# Nanobody variants against 4-carboxymuconolactone decarboxylase

The target was a protein annotated as 4-carboxymuconolactone decarboxylase. Its site consisted mainly of β-strands and adjoining loops, with a mixture of nonpolar, polar and charged side chains.

Target sequence: MENEQLQNSTIFPLGEKVKANFVGDAYLQMVFTDATPLNTAIGNVTFAPGARNNWHSHHVGQVLLVTGGKGWYQAEGQPAQALQTGDVVNIPAHVKHWHGATKDSWFVHLAMTPGETDWLEPVEDEWFNRL

Starting nanobody (VHH) sequence: QLQLVESGGGLVQAGGSLRLSCTASGRTKLQGWFRQGPGKEREFVALIRVAGGTTYYADSVKGRFTISRDNAKNTLYLQMNSLKSEDTAVYYCAATPNSPGAGLGPWYWGKGTRVTVSS

Modelled complex:
Amino acid sequence: MENEQLQNSTIFPLGEKVKANFVGDAYLQMVFTDATPLNTAIGNVTFAPGARNNWHSHHVGQVLLVTGGKGWYQAEGQPAQALQTGDVVNIPAHVKHWHGATKDSWFVHLAMTPGETDWLEPVEDEWFNRL
Amino acid sequence: QLQLVESGGGLVQAGGSLRLSCTASGRTKLQGWFRQGPGKEREFVALIRVAGGTTYYADSVKGRFTISRDNAKNTLYLQMNSLKSEDTAVYYCAATPNSPGAGLGPWYWGKGTRVTVSS
């Protein structure tokens, strides 16, 4: 049953495999890149089980809208928060964090990201597997 | 601001059972238990999502501990069975608020309740 969630994630296209700044298999489709009037990019991000982005921060901030599966969000210095479909994550500027799928589920979210991202170190398997 | 109050800690013999309780002052999205043993970092024990009731457990407690809620009393429980000496710790209740329109909020923490498992 581990991959059932991907089959149910038909809201936005899967897009292309991400080549950097992620651990494991993740996919990105940009669904909105027009700067005006909202001045934000919106991407659909899909994570295979156990996949997650590196630690990172945003210059302006980011909003995640969870559309499928189960995942994690963790700000530096805080416990991870479990995510599921319907959750909204409001990530303030300059907060070091990561997000991704649980080890046994696919995870899908829209990301609204106005501004630049500072990519940092990978989330190590030892840390992740203790979740 | 969520306020969280734990109770139910105490001294118990190995193999025994104990039930912790935690009352929250407002609506919550995630509630859970963390613990800090002597000389150790705080570690995850169990977590429950209020909507839907999905539970998560650390491997070290699976099958022995059960997290649950009484929705009417806004009270979180941790039933701890088959206790071992390595379960000795201060147990903290933690929660995130359920604030419509605000997204995920920060973790709030109780003051902790001490559990000592004697051999």
């Amino acid at each position: 049953m581990e991959n059932e969630q991907l089959q149910n994630s038909t809201i936005f296209p899967l897009g292309e495999k991400v080549k950097a700044n992620f651990v494991g298999d993740a996919y990105l489709q940009m669904v909105f890149t027009d700067a005006t009037p909202l001045n934000t990019a919106i991407g659909n991000v899909t994570f295979a089980p156990g996949a997650r982005n590196n630690w990172h921060s945003h210059h302006v901030g980011q909003v995640l809208l969870v559309t499928g599966g189960k995942g994690w969000y963790q700000a530096e210095g805080q416990p991870a928060q479990a995510l599921q479909t319907g959750d909204v994550v409001n990530i303030p500027a300059h907060v070091k964090h990561w997000h991704g799928a649980t080890k046994d589920s696919w995870f899908v979210h829209l990301a609204m990201t106005p501004g630049e991202t500072d990519w940092l170190e990978p989330v190590e398997d030892e840390w992740f597997n203790r979740l | 601001q969520l306020q969280l109050v734990e109770s139910g800690g105490g001294l118990v013999q190995a193999g025994g059972s104990l039930r912790l309780s935690c009352t929250a002052s407002g609506r919550t999205k995630l509630q859970g238990w963390f613990r800090q043993g002597p000389g150790k970092e705080r570690e995850f024990v169990a977590l429950i999502r209020v909507a839907g009731g999905t539970t998560y457990y650390a491997d070290s407690v699976k099958g022995r501990f059960t997290i649950s809620r009484d929705n009417a009393k806004n009270t979180l429980y941790l039933q701890m069975n088959s206790l071992k000496s390595e379960d000795t710790a201060v147990y903290y209740c933690a929660a995130t608020p359920n604030s419509p329109g605000a997204g995920l909020g920060p973790w709030y923490w109780g003051k902790g309740t001490r559990v000592t498992v004697s051999s």

All structures and outcomes here were computational predictions, and none was measured experimentally. Residues were numbered sequentially along each chain, without an antibody numbering scheme. Each design was compared with the current lead, initially the starting nanobody.

## Design 1: W107Y

The W107Y mutant was expected to be a much weaker binder. Binder W107 had rested against target P79 and Q81 and hydrogen-bonded to the P79 backbone. The mutant could not be placed reliably, perhaps because the smaller tyrosine ring could not reproduce that arrangement.

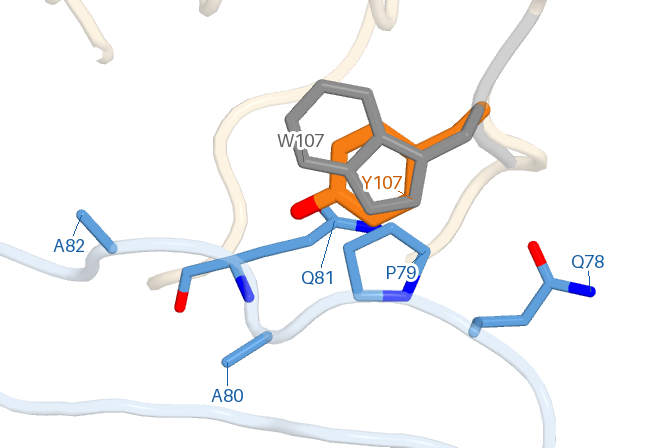
W107Y overlaid on the earlier pose near target P79, A80 and Q81, with the old side chain gray, the new one orange and target residues blue. The close-ups each come from a single predicted structure, whose polar contacts are dashed; the text follows the consensus of the predictions, so the two can differ.

## Design 2: L104N

L104N also gave a much weaker predicted binder. Binder L104 had contacted target Q81, L83 and V89 while its backbone hydrogen-bonded to that of target V88. No dependable binding geometry emerged with asparagine, whose polar amide probably suited this largely nonpolar patch poorly.

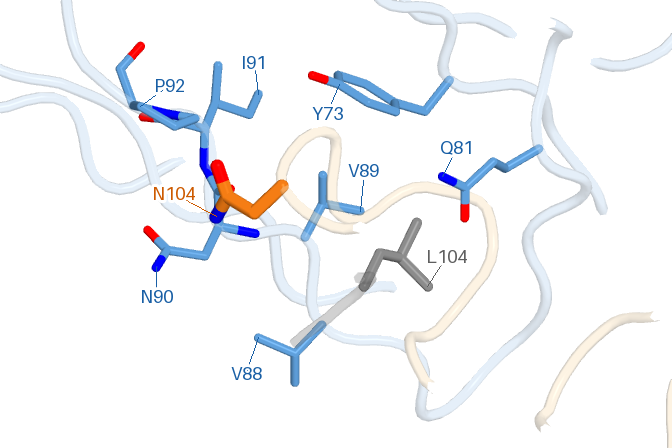
L104N overlaid on the earlier pose near target Y73, Q81, V88 and V89.

## Design 3: A102G

With A102G, the nanobody was expected to be a stronger binder, and it became the current lead. Binder A102 had only grazed target N90, and glycine similarly grazed target V88. The gains lay elsewhere: the binder's A51 backbone hydrogen-bonded to target Q84, and binder T54 met target K70. Glycine's flexibility may have let the nanobody settle differently.

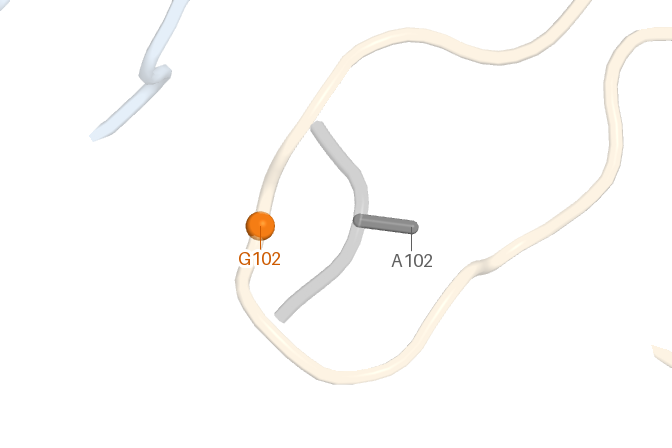
A102G, with the old binder overlaid on the new pose and no target residue close enough to draw.

## Design 4: W107Y on the A102G background

Added to the new lead, W107Y was again expected to make a much weaker binder. The tryptophan had still engaged target P79 and Q81, and without it the binding orientation was uncertain. A102G had apparently not reduced the dependence on this indole ring.

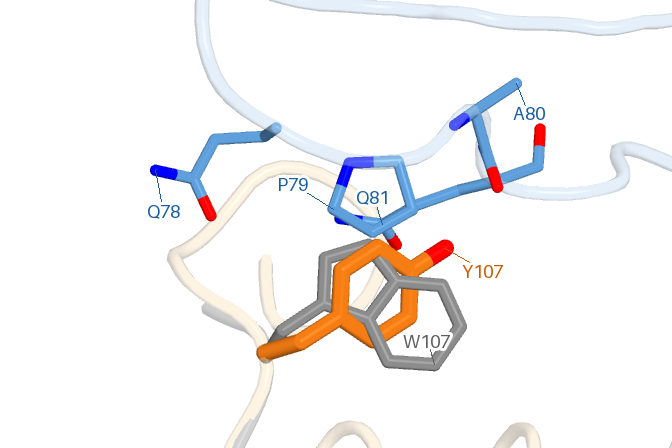
W107Y overlaid on the earlier pose beside target Q78, P79, A80 and Q81.

## Design 5: G103L

G103L was expected to yield a much stronger binder and was carried forward with A102G. Where binder G103 had scarcely reached target V88, leucine packed against it. Binder G102 gained a backbone-to-backbone hydrogen bond with V88, and binder K29 formed a salt bridge with target D87. Binder L104 gained contact with D87 and lost contact with target Y73. Covering the valine with a nonpolar side chain plausibly steadied the loop along the target strand.

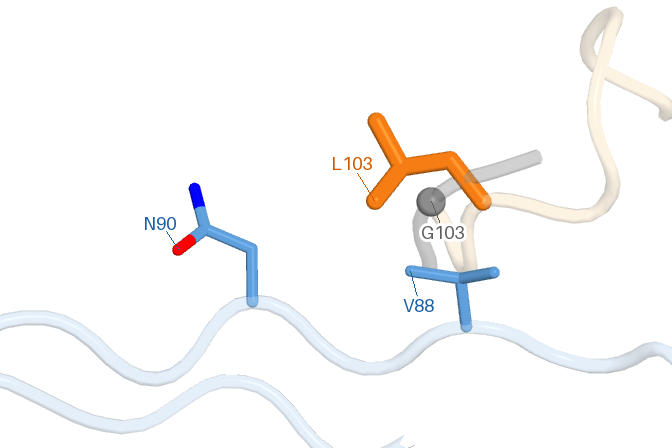
G103L beside target V88 and N90.

## Design 6: L47I

A weaker binder was predicted for L47I, so the lead was unchanged. Binder L47 had lain against target W72, whereas isoleucine only brushed target A80. The two side chains are isomers, suggesting that branching closer to the backbone gave the less suitable shape for reaching the tryptophan.

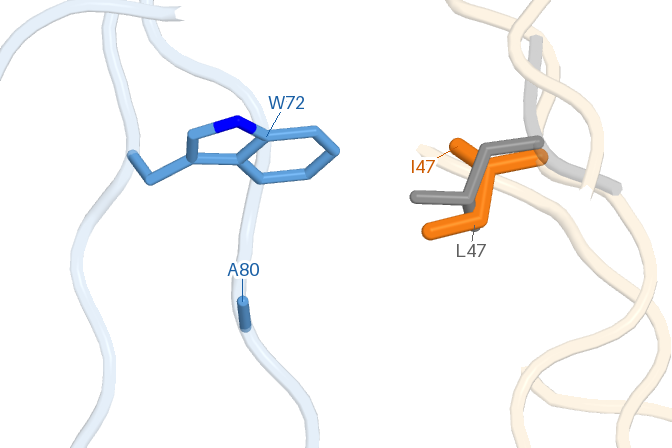
L47I beside target W72 and A80.

## Design 7: L47Y

The L47Y design was expected to bind about as well as the current lead and was not kept. Tyrosine exchanged the contact with target W72 for packing against target A82 and hydrogen bonds to the A80 and A82 backbones. Meanwhile, binder F44 and T54 parted from target L131 and K70, respectively, and binder D59 lost its salt bridge to target K103. The gains and losses seemed to cancel.

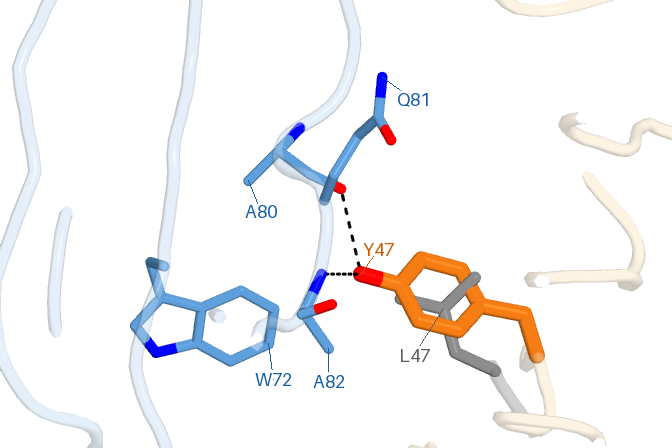
L47Y with target W72, A80, Q81 and A82.

## Design 8: L47D

L47D made for a much weaker predicted binder. The leucine that had met target W72 gave way to a short, charged side chain, and no reliable complex was obtained. Removing water from a carboxylate beside an aromatic surface was probably costly.

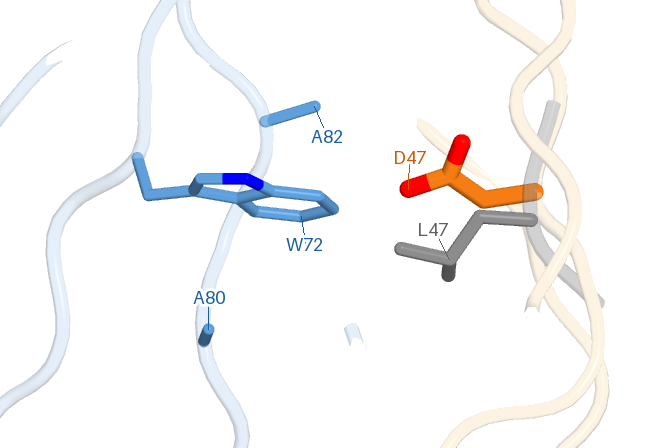
L47D near target W72, A80 and A82.

## Design 9: W107Y on the A102G/G103L background

In this background, W107Y left predicted binding about the same, and the lead retained tryptophan. Tyrosine still lay against target P79 and Q81, and hydrogen-bonded to the backbone of A80 instead of P79. Binder F44 gained contact with target W72, while binder K29, R49 and L104 lost their respective salt bridge to target D87, hydrogen bond to Q84 and packing against L83.

Only G103L distinguished this design from design 4, suggesting that firmer anchoring at target V88 made the smaller ring tolerable.

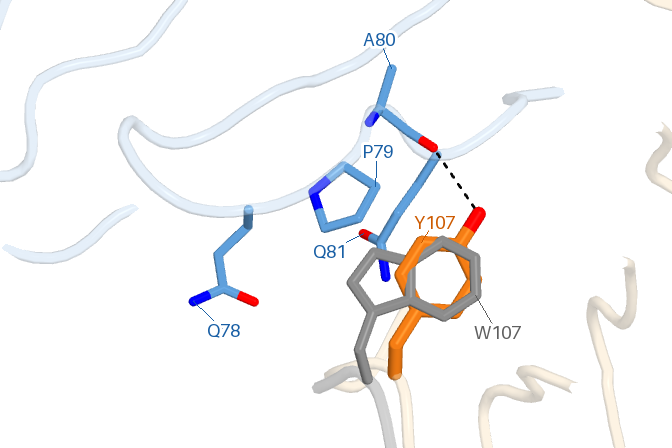
W107Y with target Q78, P79, A80 and Q81.

## Design 10: Y56I

Y56I was expected to produce a much weaker binder. The ring of binder Y56 had spanned target W72 and A82, and the isoleucine variant had no well-defined placement. A shorter, branched side chain presumably could not replace that broad aromatic face.

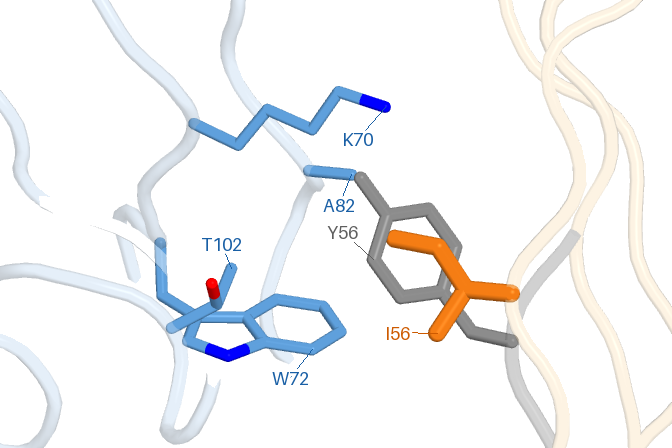
Y56I near target K70, W72, A82 and T102.

## Design 11: L30Q

The L30Q mutant was expected to be a stronger binder and took over as the current lead. Binder L30 had simply rested against target Q81. Glutamine preserved that contact and added hydrogen bonds to Q81 and the target A82 backbone. Binder L47 also reached A82, although binder R49 lost its hydrogen bond to target Q84. The amide likely helped by satisfying polar groups that leucine could only cover.

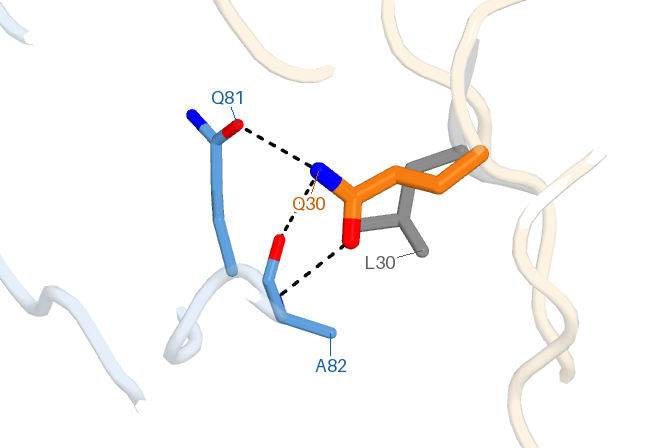
L30Q beside target Q81 and A82.

## Design 12: R49N

Predicted binding was much weaker with R49N. Binder R49 had contacted target A82 and Q84, hydrogen-bonded to the A82 backbone and formed a salt bridge with target D87. Asparagine engaged only Q84, through packing and a hydrogen bond, and binder Q30 lost its hydrogen bond to target Q81. The short, neutral side chain apparently could not span these partners.

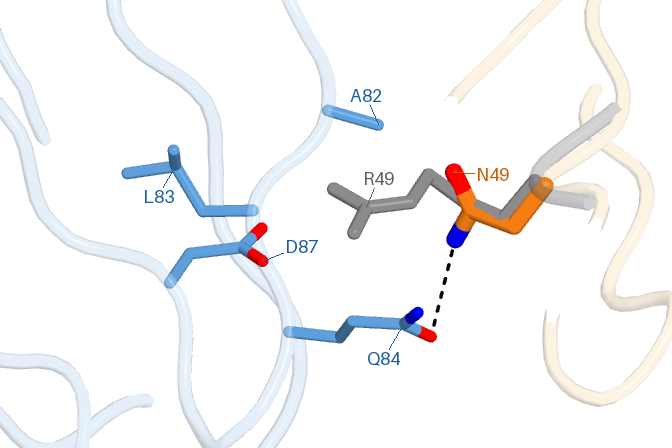
R49N with target A82, L83, Q84 and D87.

## Design 13: L104P

L104P was expected to give a weaker binder. Binder L104 had contacted target Q81, L83 and D87 and paired with the V88 backbone, whereas proline, which lacks a backbone NH, met only target Y73. Also lost were the binder's K29 salt bridge, its Q30 hydrogen bond to target Q81 and its L47 contact with target A82. New interactions of binder F44, T54 and T55 with target W72, Q84 and K70, respectively, evidently did not compensate.

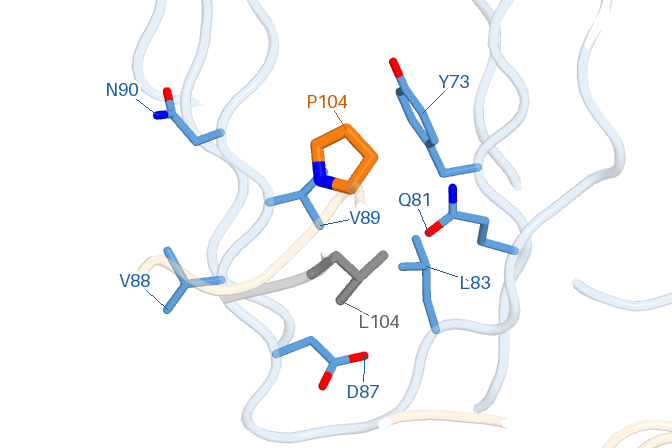
L104P among target Y73, Q81, L83, D87 and V88.

## Design 14: Y56D

For Y56D, the prediction was a much weaker binder. Aspartate gave up the packing against target W72 and A82 and sat near the similarly charged target D104, while binder R49 approached target K70. Binder L47 left W72, and binder Q30 traded its hydrogen bond and packing with target Q81 for packing against A82. Charge repulsion probably compounded the loss of the ring.

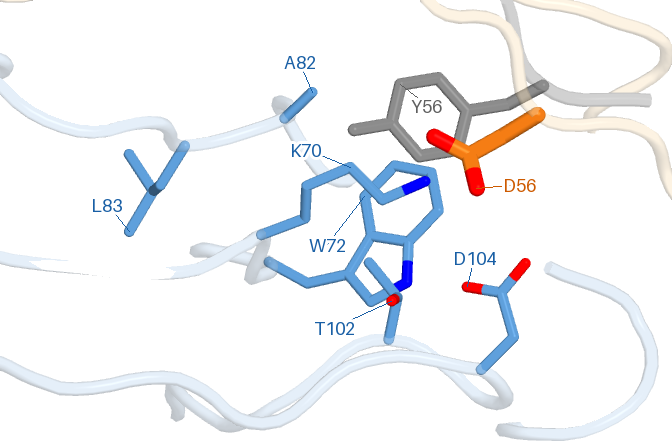
Y56D near target K70, W72, A82 and D104.

## Design 15: Y56A

Y56A was likewise expected to be a much weaker binder. Alanine still touched target W72 but no longer reached A82, and the salt bridge between binder K29 and target D87 disappeared. Together with the isoleucine and aspartate results, this suggested a need for tyrosine's size and flat shape.

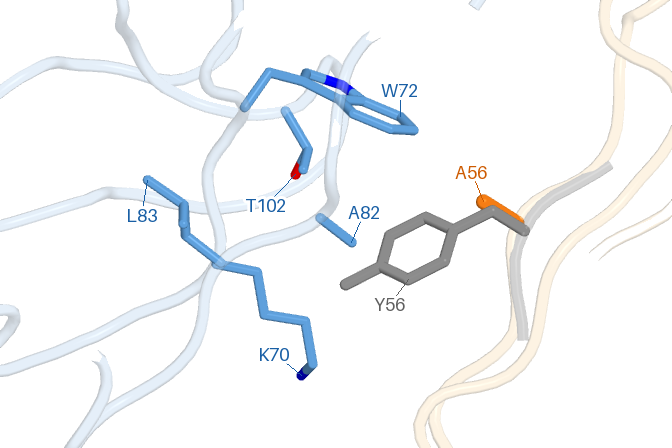
Y56A near target K70, W72, A82 and T102.

## Design 16: R49K

A much weaker binder was expected from R49K. Lysine kept the salt bridge to target D87, the hydrogen bond to the A82 backbone and the contact with Q84, but not the packing against A82. Binder Q30 and L47 stopped packing against target Q81 and W72, respectively, although binder F44 gained W72 and binder Y56 gained target K70 and T102. These shifts only partly explained so large an effect, but positive charge alone appeared insufficient.

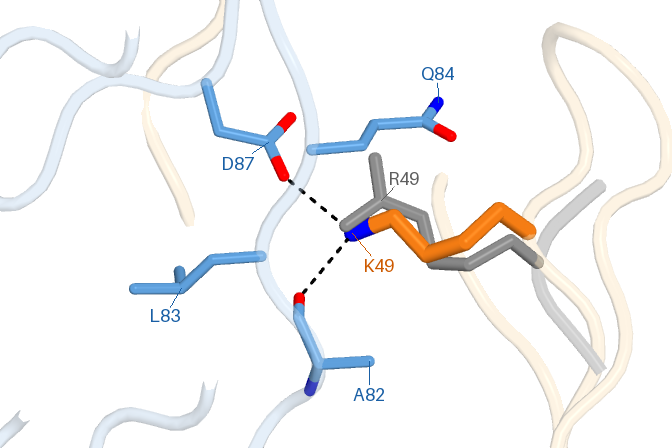
R49K with target A82, L83, Q84 and D87.

## Design 17: T54D

T54D brought no appreciable change in predicted binding and was not adopted. The packing of binder T54 against target K70 became a salt bridge with the same lysine. The attraction may have been offset by the cost of partly desolvating both charges.

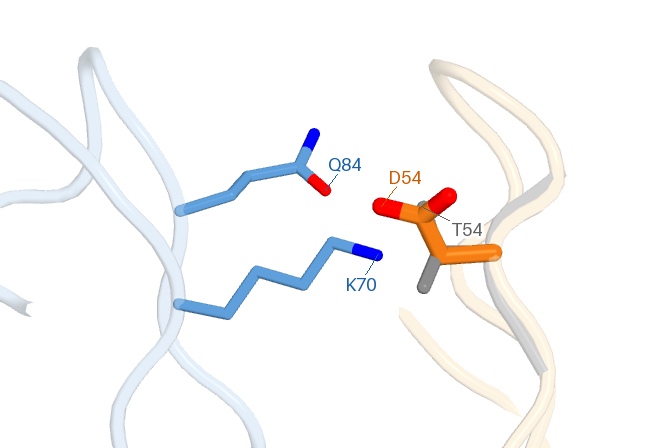
T54D beside target K70 and Q84.

## Design 18: L103M

The L103M mutant was expected to be a comparable binder, and leucine stayed in the lead. Methionine covered target V88 as leucine had, suggesting that either sizeable nonpolar side chain could serve.

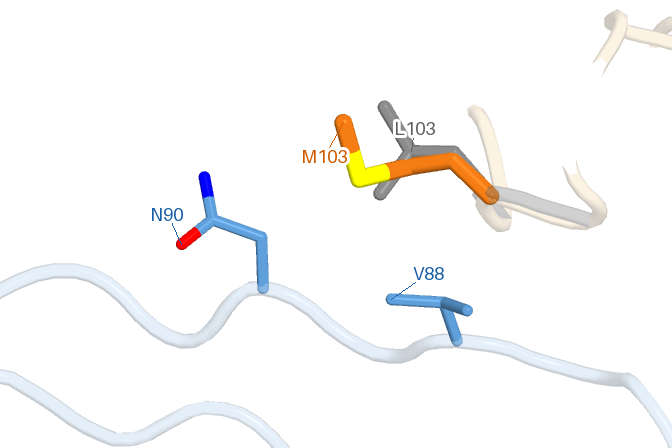
L103M beside target V88 and N90.

## The final design: L30Q, A102G and G103L

Design 11, which combined A102G, G103L and L30Q, was the best overall. It was expected to be a much stronger binder than the starting nanobody, and its interface was modelled with confidence.

Final sequence: QLQLVESGGGLVQAGGSLRLSCTASGRTKQQGWFRQGPGKEREFVALIRVAGGTTYYADSVKGRFTISRDNAKNTLYLQMNSLKSEDTAVYYCAATPNSPGGLLGPWYWGKGTRVTVSS

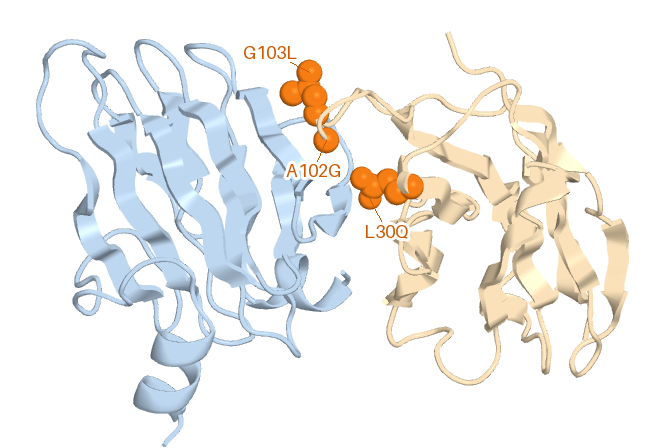
The final complex, with the target pale blue, the binder pale orange and the side chains changed by L30Q, A102G and G103L shown as orange spheres.

## What the predictions favored against this target

The predictions favored a binder that followed the target from P79 to V88, combining backbone hydrogen bonds with close packing. Near target V88, this meant glycine at binder position 102, leucine or methionine at 103, and leucine rather than asparagine or proline at 104. Glutamine at binder position 30 suited the polar groups of target Q81 and A82. Arginine at 49 linked target A82 to D87, and neither lysine nor asparagine could replace it.

Around target W72, the preference was for tyrosine at binder position 56 and leucine at 47, where tyrosine was also tolerated through different contacts. Binder F34, W107 and W109 gathered around target P79, although only W107 was varied, and tyrosine matched it only once L103 was present. The changes to avoid were smaller side chains at 56, isoleucine or aspartate at 47, and shrinking the ring at 107 while position 103 remained glycine.